Nanobody mutations against a Diversispora Myb-like domain-containing protein

Target, the Myb-like domain-containing protein from Diversispora (possibly one domain of it): MVVNREDGIIDKKEEPDQTFPQMGRTNNRKNKEYQKGRFTEKEDLDLIKFYNMYIEGHRHNIFAVIEPLMNRNSKSLRERYCNHLDPNIDRTELTKEEKSKIKSIYDSLKTTSFSEIARILNQSNSERNKKRRTDLLIRNYLSPRLRKEKRIKDRMSLRTILN

Starting nanobody binder, numbered sequentially rather than by an antibody scheme: EVQLVESGGGLVQPGGSLRLSCAASGGTFSDSIMGWFRQAPGKEREFVAAIDSDAGRTAYADSVKGRFTISADNSKNTAYLQMNSLKPEDTAVYYCAKASGVYGLDWGQGTLVTVSS

Predicted complex (target, then binder):
Amino acid sequence: MVVNREDGIIDKKEEPDQTFPQMGRTNNRKNKEYQKGRFTEKEDLDLIKFYNMYIEGHRHNIFAVIEPLMNRNSKSLRERYCNHLDPNIDRTELTKEEKSKIKSIYDSLKTTSFSEIARILNQSNSERNKKRRTDLLIRNYLSPRLRKEKRIKDRMSLRTILN
Amino acid sequence: EVQLVESGGGLVQPGGSLRLSCAASGGTFSDSIMGWFRQAPGKEREFVAAIDSDAGRTAYADSVKGRFTISADNSKNTAYLQMNSLKPEDTAVYYCAKASGVYGLDWGQGTLVTVSS
Repeated sequence: MVVNREDGIIDKKEEPDQTFPQMGRTNNRKNKEYQKGRFTEKEDLDLIKFYNMYIEGHRHNIFAVIEPLMNRNSKSLRERYCNHLDPNIDRTELTKEEKSKIKSIYDSLKTTSFSEIARILNQSNSERNKKRRTDLLIRNYLSPRLRKEKRIKDRMSLRTILN
Repeated sequence: EVQLVESGGGLVQPGGSLRLSCAASGGTFSDSIMGWFRQAPGKEREFVAAIDSDAGRTAYADSVKGRFTISADNSKNTAYLQMNSLKPEDTAVYYCAKASGVYGLDWGQGTLVTVSS
């Protein structure tokens, strides 16, 4: 499934040539490899501090701006902050009402964009003074249930064709 | 509690240079993240540059990259902003800020920079 890269028209069949591992990074500043792996406690604190500083004077592209300060790519910074560090995250179990709303939103939109589902749920919850539910929590709740429904639907469709 | 005092502002012609200083007292500079912000008349405060003095890393707003350089001297509890190739658009009150604990910021009172022919 190599076509899920929007800009990736070329098939990525060329495996790395392990004979010359020191090549291919001459443009390090443009192709800089940021640190990967689990965030340390110090990194978490630094990310919170930079976020709070930047929100005072620059609200757009904040994770891209702090990339060089953190030595982490902006996607990793955003994922870490928005799913794990933001003090406004509601970490309690999803309520019965929230589970119903999530399903209703999905049925209405037919979207697998968990961020869009979370946005709509959070707008409704904000009107009730509830803290924010993360994209990750929505994904973890909904994804396995969608896979189960697809398996059941596929089995029913196969039976219809064979008969 | 940290007190921050900016200095080095003034009137300068386009293409000129200024060096701003931000001296901190009542705390240590080495354990903190420092930033420069600016606010032009009638505009919102905007980010200019930041430094993590422990890691030696910096970041800049796109509008100042290549012209401004942030640095720090931990022995003097002082951060600096070297501003080169100044433009009239750089005219603003410049504020320094320091992270205070996990969620807070300490702010200086500001220093005026005017770039005018």

Every structure and outcome here reflects a computer model's view of the interface, not a laboratory measurement.

1. Binder Asp54, in CDR2, has no steady contact with the target. What does Asp54Glu do? Prediction: The mutation is computed to be neutral. The longer side chain only grazes target Lys42, apparently too lightly to matter. The starting design remains the baseline, the best design so far, on which each step builds.

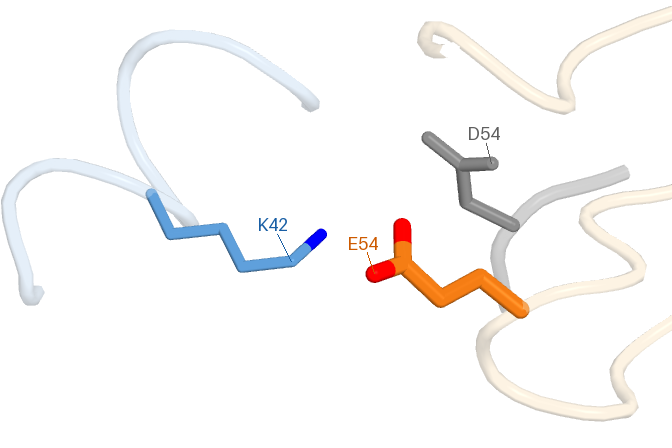
Binder Asp54Glu beside target Lys42, with the old side chain gray, the new one orange and target residues blue. These views use one predicted model apiece and draw its polar contacts as dashes; the discussion ignores those that don't recur across predictions.

2. Binder Ile33 in CDR1 rests against target Lys49, Phe50 and Met53, while Gly101 in CDR3 brushes target Lys49. How do Ile33Leu and Gly101Ser fare together? Prediction: Computed binding goes down sharply, and the model cannot place the binder with confidence. Either mutation, or both, could be responsible.

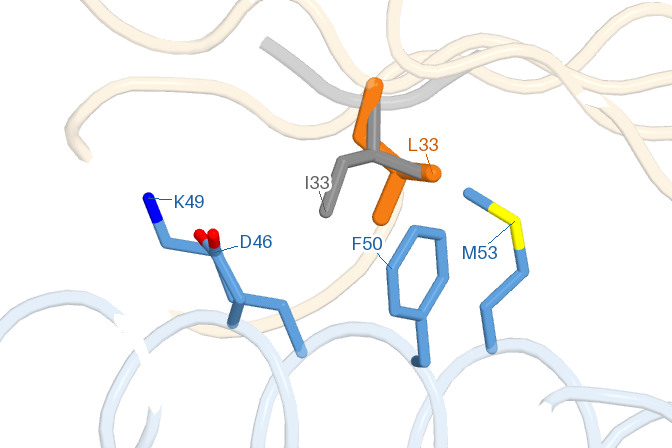
Ile33Leu overlaid on the baseline pose, with target Asp46, Lys49, Phe50 and Met53.

3. Binder Arg57 in CDR2 lies against target Leu69 and Asn71 and hydrogen-bonds to that leucine's backbone. Lys98 in CDR3 just reaches target Met53. What follows from Arg57Leu with Lys98Tyr? Prediction: The pair is computed to be strongly unfavorable, leaving no reliable pose. Leucine cannot supply the side-chain hydrogen bond, but the tyrosine may also contribute.

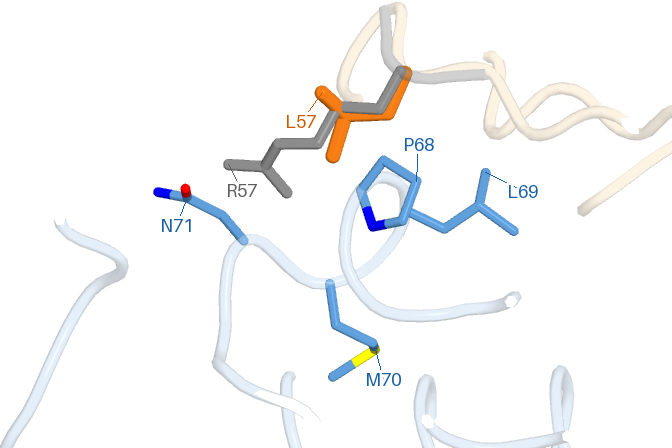
Arg57Leu overlaid on the baseline pose, with target Pro68, Leu69, Met70 and Asn71.

4. Binder Ala99 in CDR3 lightly touches target Lys49 and Met53. What is the effect of Ala99Tyr? Prediction: The variant ranks far lower, and no dependable complex emerges. A large aromatic ring probably cannot fit so close to the target helix.

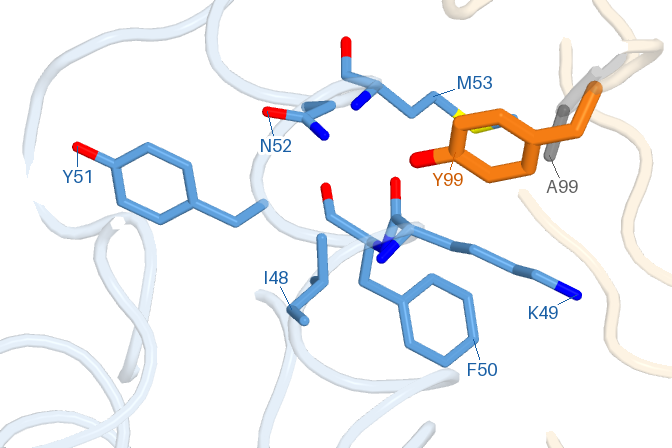
Ala99Tyr overlaid on the baseline pose, with target Ile48 through Met53.

5. The same binder alanine still grazes target Lys49 and Met53. What is the effect of Ala99Pro? Prediction: The modelled interface improves, and this variant becomes the baseline. Proline packs against both target residues, and binder Ile33 gains contact with target Asp46. The compact ring probably fills a space too small for tyrosine, and may also stiffen CDR3.

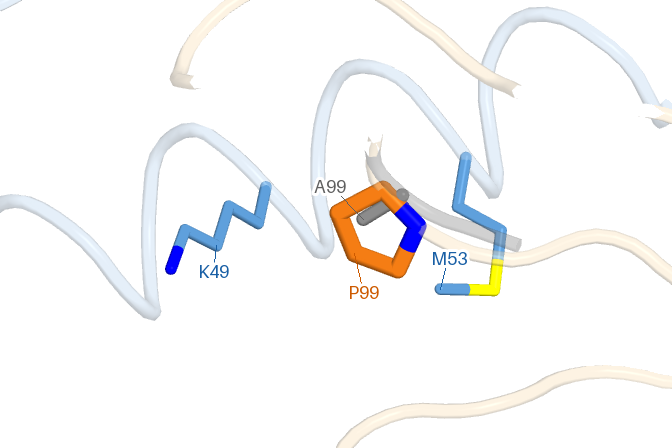
Ala99Pro beside target Lys49 and Met53.

6. Binder Gly35 in CDR1 makes faint contact with target Met53. How does Gly35Glu compare with the baseline? Prediction: It is predicted to be very harmful, with no trustworthy pose. Glutamate likely forces bulk and charge into a tight spot beside a nonpolar side chain.

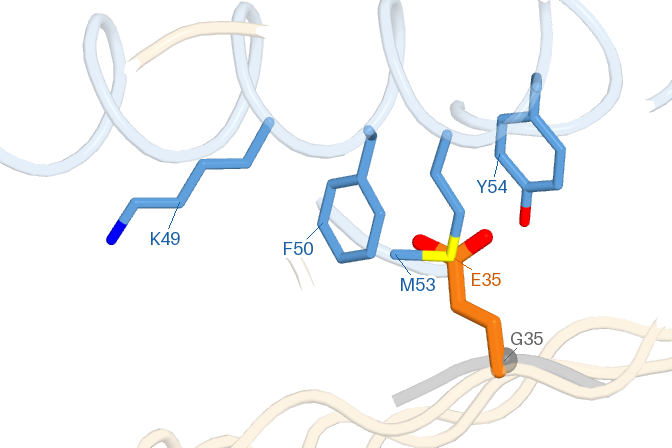
Gly35Glu overlaid on the baseline pose, with target Lys49, Phe50, Met53 and Tyr54.

7. Binder Val102 in CDR3 sits against target Leu45 and Ile48. Does Val102Leu change the ranking? Prediction: It is predicted to be harmless but no better, so valine stays. Leucine contacts target Leu45 and Lys49, while binder Ile33 loses its packing against target Asp46. This patch seems to accept either hydrophobic side chain.

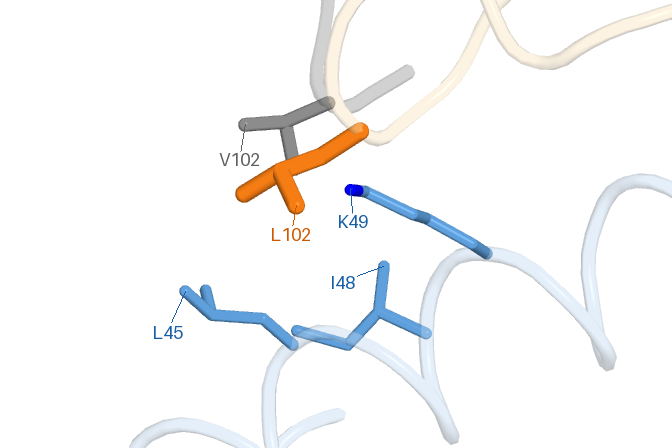
Val102Leu with target Leu45, Ile48 and Lys49, the baseline binder overlaid on the new pose.

8. Binder Ile33 now contacts target Asp46, Lys49, Phe50 and Met53, and binder Arg57 leans on target Leu69. What happens with Ile33Met and Arg57Leu? Prediction: The modelled interface deteriorates severely, and the binder's placement becomes uncertain. Both positions touch the target directly, so the loss cannot be assigned to one.

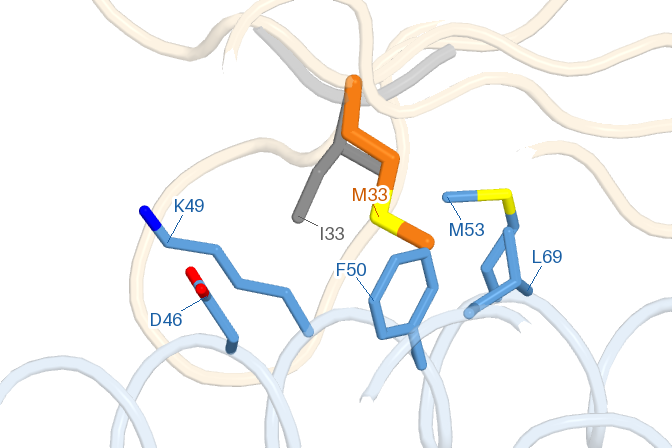
Ile33Met overlaid on the baseline pose, with target Asp46, Lys49, Phe50, Met53 and Leu69.

9. With binder Val102 still against target Leu45 and Ile48, what does Val102Ser do? Prediction: Computed binding goes down steeply, with no convincing pose. Since leucine is tolerated, the likely reason is that small, polar serine cannot cover this hydrophobic patch.

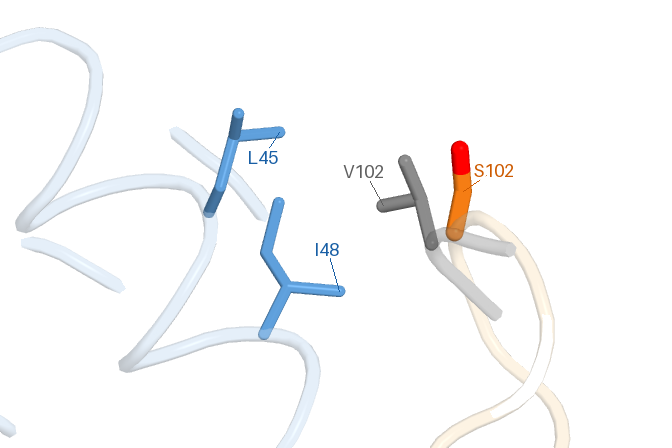
Val102Ser overlaid on the baseline pose, with target Leu45 and Ile48.

10. In CDR2, binder Asp52 lies near the like charge of target Asp46, and binder Gly56 has no steady partner. How do Asp52Ser and Gly56Arg fare? Prediction: The variant ranks lower. Serine only skims target Phe50 and Leu69, and arginine finds no lasting contact. Binder Asp31 loses a salt bridge to target Lys49, while binder Ile33 and Val102 lose packing against target Asp46 and Leu45, respectively. Any relief of charge repulsion seems outweighed by these losses, which either mutation could cause.

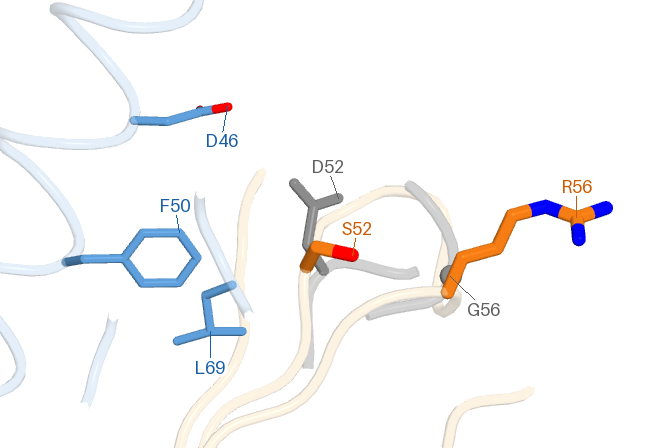
Asp52Ser and Gly56Arg with target Asp46, Phe50 and Leu69.

11. Binder Gly35 brushes target Met53, and Ala59 in CDR2 rests on target Leu69. What comes of Gly35Asp with Ala59Asp? Prediction: Together they are computed to be highly unfavorable, and the model finds no firm placement. Each puts a charge beside a nonpolar target residue, a plausible cost, though their effects are not separated.

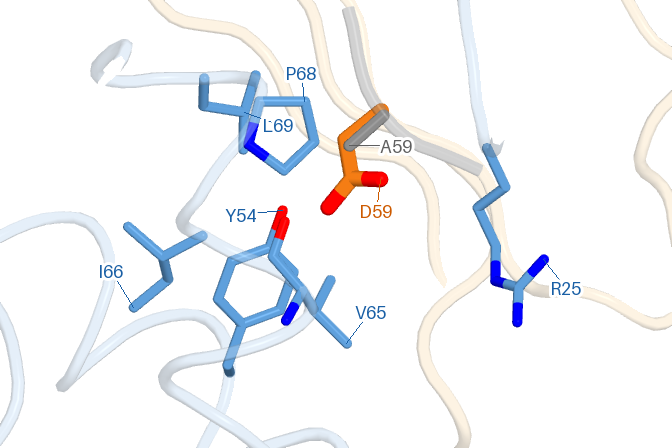
Ala59Asp overlaid on the baseline pose, with target residues including Tyr54, Val65 and Leu69.

12. Binder Asp54 still lacks a steady target contact. What does Asp54Glu do now that the baseline carries Pro99? Prediction: It again ranks about level and is not kept. Glutamate finds no stable partner, so the extra length appears to offer nothing.

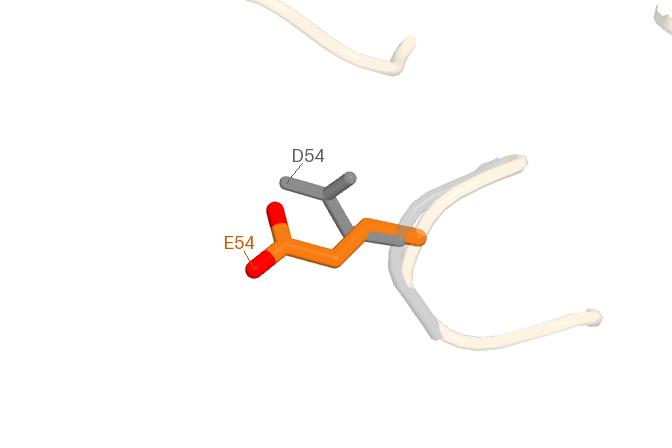
Asp54Glu, with no target residue close enough to draw.

13. In CDR1, binder Ser30 makes no consistent target contact, and binder Met34 grazes target Met53. How do Ser30Asp and Met34Ser compare with the baseline? Prediction: Computed binding is essentially unchanged, and the baseline stays. The aspartate has no steady partner and the serine keeps the faint contact, suggesting that neither side chain carries the interface.

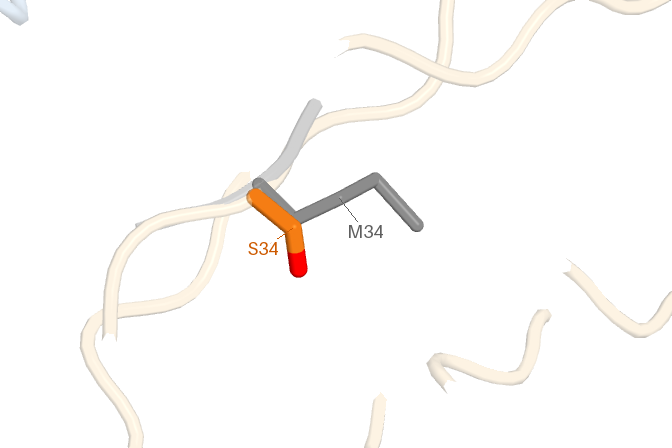
Met34Ser, with no target residue close enough to draw.

14. Binder Gly101 lightly touches target Lys49. What follows from Gly101Leu? Prediction: The variant ranks far lower, without a reliable pose. So slight a contact does not explain the loss. CDR3 may need glycine's small size or backbone freedom, which would also fit step 2.

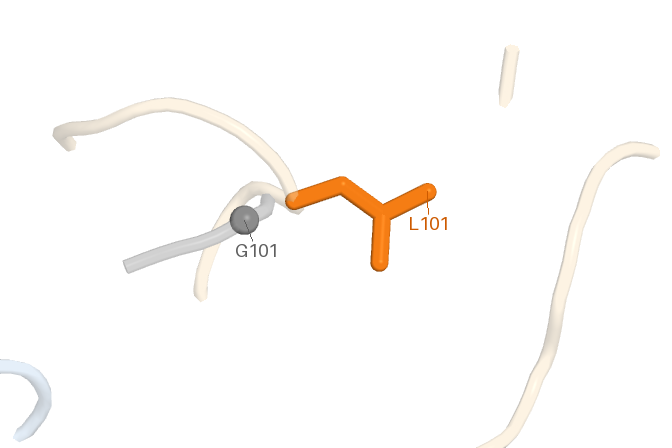
Gly101Leu overlaid on the baseline pose, with no target residue close enough to draw.

15. Binder Ile33 nestles among target Asp46, Lys49, Phe50 and Met53. What does Ile33Leu do alone? Prediction: It is predicted to be severely harmful, leaving the binder's position unresolved. Leucine matches isoleucine in size and is similarly hydrophobic, so branching next to the backbone probably matters. That could also account for steps 2 and 8.

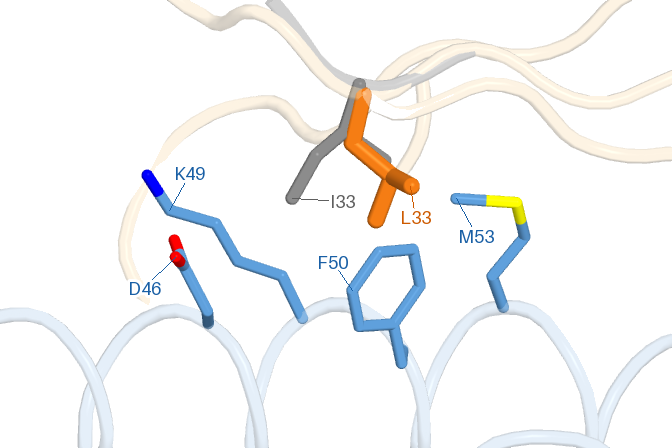
Ile33Leu overlaid on the baseline pose, with target Asp46, Lys49, Phe50 and Met53.

16. Binder Arg57 lies against target Leu69. How does Arg57Lys fare? Prediction: The modelled interface deteriorates greatly, and no dependable pose remains. Positive charge alone seems insufficient. Arginine's longer reach and flat, hydrogen-bonding tip may be what suits this site.

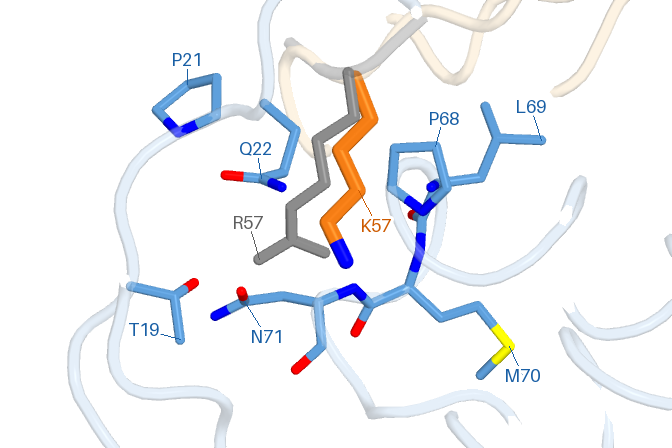
Arg57Lys overlaid on the baseline pose, with target residues including Pro68, Leu69, Met70 and Asn71.

17. Binder Met34 just reaches target Met53, and binder Asp52 remains near target Asp46. What happens with Met34Thr and Asp52Leu? Prediction: Computed binding goes up, and both mutations enter the baseline. Leucine packs against target Phe50, while threonine keeps the light contact. Binder Asp54 gains a salt bridge to target Lys42, and binder Arg57 regains its hydrogen bond to the backbone of target Leu69. Trading a repelling charge for hydrophobic packing, which serine does not provide in step 10, is a plausible reason, but neither mutation is tested alone.

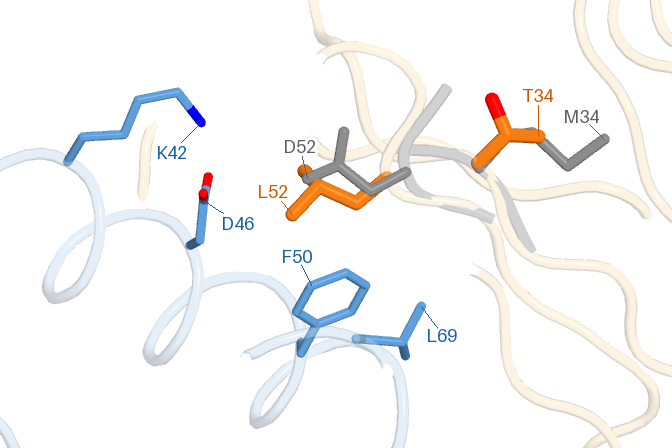
Asp52Leu and Met34Thr with target Lys42, Asp46, Phe50 and Leu69.

18. Binder Ala50 in CDR2 contacts target Leu69, and binder Arg57 now adds packing against target Pro68, Leu69 and Asn71 to its hydrogen bond. What do Ala50Gly and Arg57Met do? Prediction: The pair is computed to be strongly unfavorable. The binder adopts a different pose, with the methionine against target Arg145 and Lys148 and the glycine grazing target Ile152. Both mutations may loosen the hold around target Leu69.

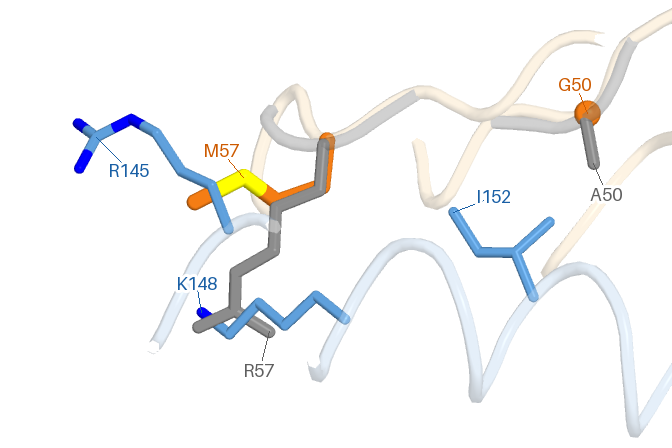
Arg57Met and Ala50Gly with target Arg145, Lys148 and Ile152, the baseline binder overlaid on the new pose.

The best design overall comes from step 17 and carries Met34Thr, Asp52Leu and Ala99Pro. It ranks far higher than the start, and its interface is predicted with moderate confidence.

Final sequence: EVQLVESGGGLVQPGGSLRLSCAASGGTFSDSITGWFRQAPGKEREFVAAILSDAGRTAYADSVKGRFTISADNSKNTAYLQMNSLKPEDTAVYYCAKPSGVYGLDWGQGTLVTVSS

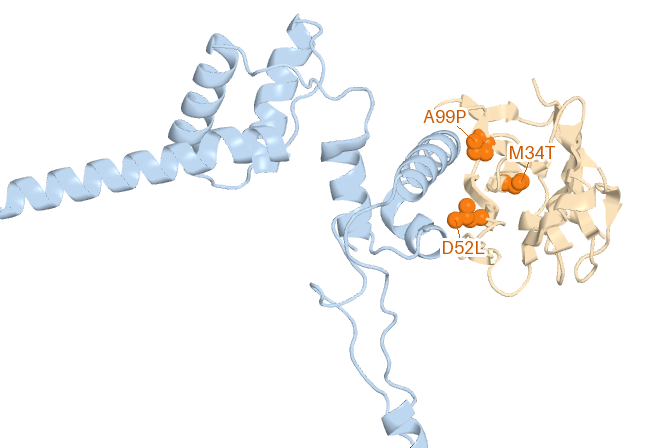
The final complex, with the target pale blue, the binder pale orange and side chains that differ from the start as orange spheres.

The predictions favor close, mostly hydrophobic packing along the target's helical face around Lys49, Phe50 and Met53. On the binder, that means isoleucine at 33, compact proline at 99, and valine or leucine at 102. Leucine is favored over aspartate at 52, at least alongside Thr34. Around target Leu69, the predictions favor keeping binder Arg57, with alanines at 50 and 59, although those alanines are only changed in pairs with other positions.

Binder Asp31 and Asp54 add modelled salt bridges to target Lys49 and Lys42, respectively. Other contacts remain untested: binder Phe37, Phe47, Leu105 and Trp107 cover a target surface that includes Met53, Tyr54, Glu56 and Val65, and binder Tyr103 meets target Ile48 and Pro87.

Binder positions 30 and 34 appear tolerant. The predictions argue against an acidic side chain at 35, a bulky aromatic at 99, a small polar residue at 102 and the replacement of Gly101. At binder positions 33 and 57, they disfavor even the conservative mutations Ile33Leu and Arg57Lys.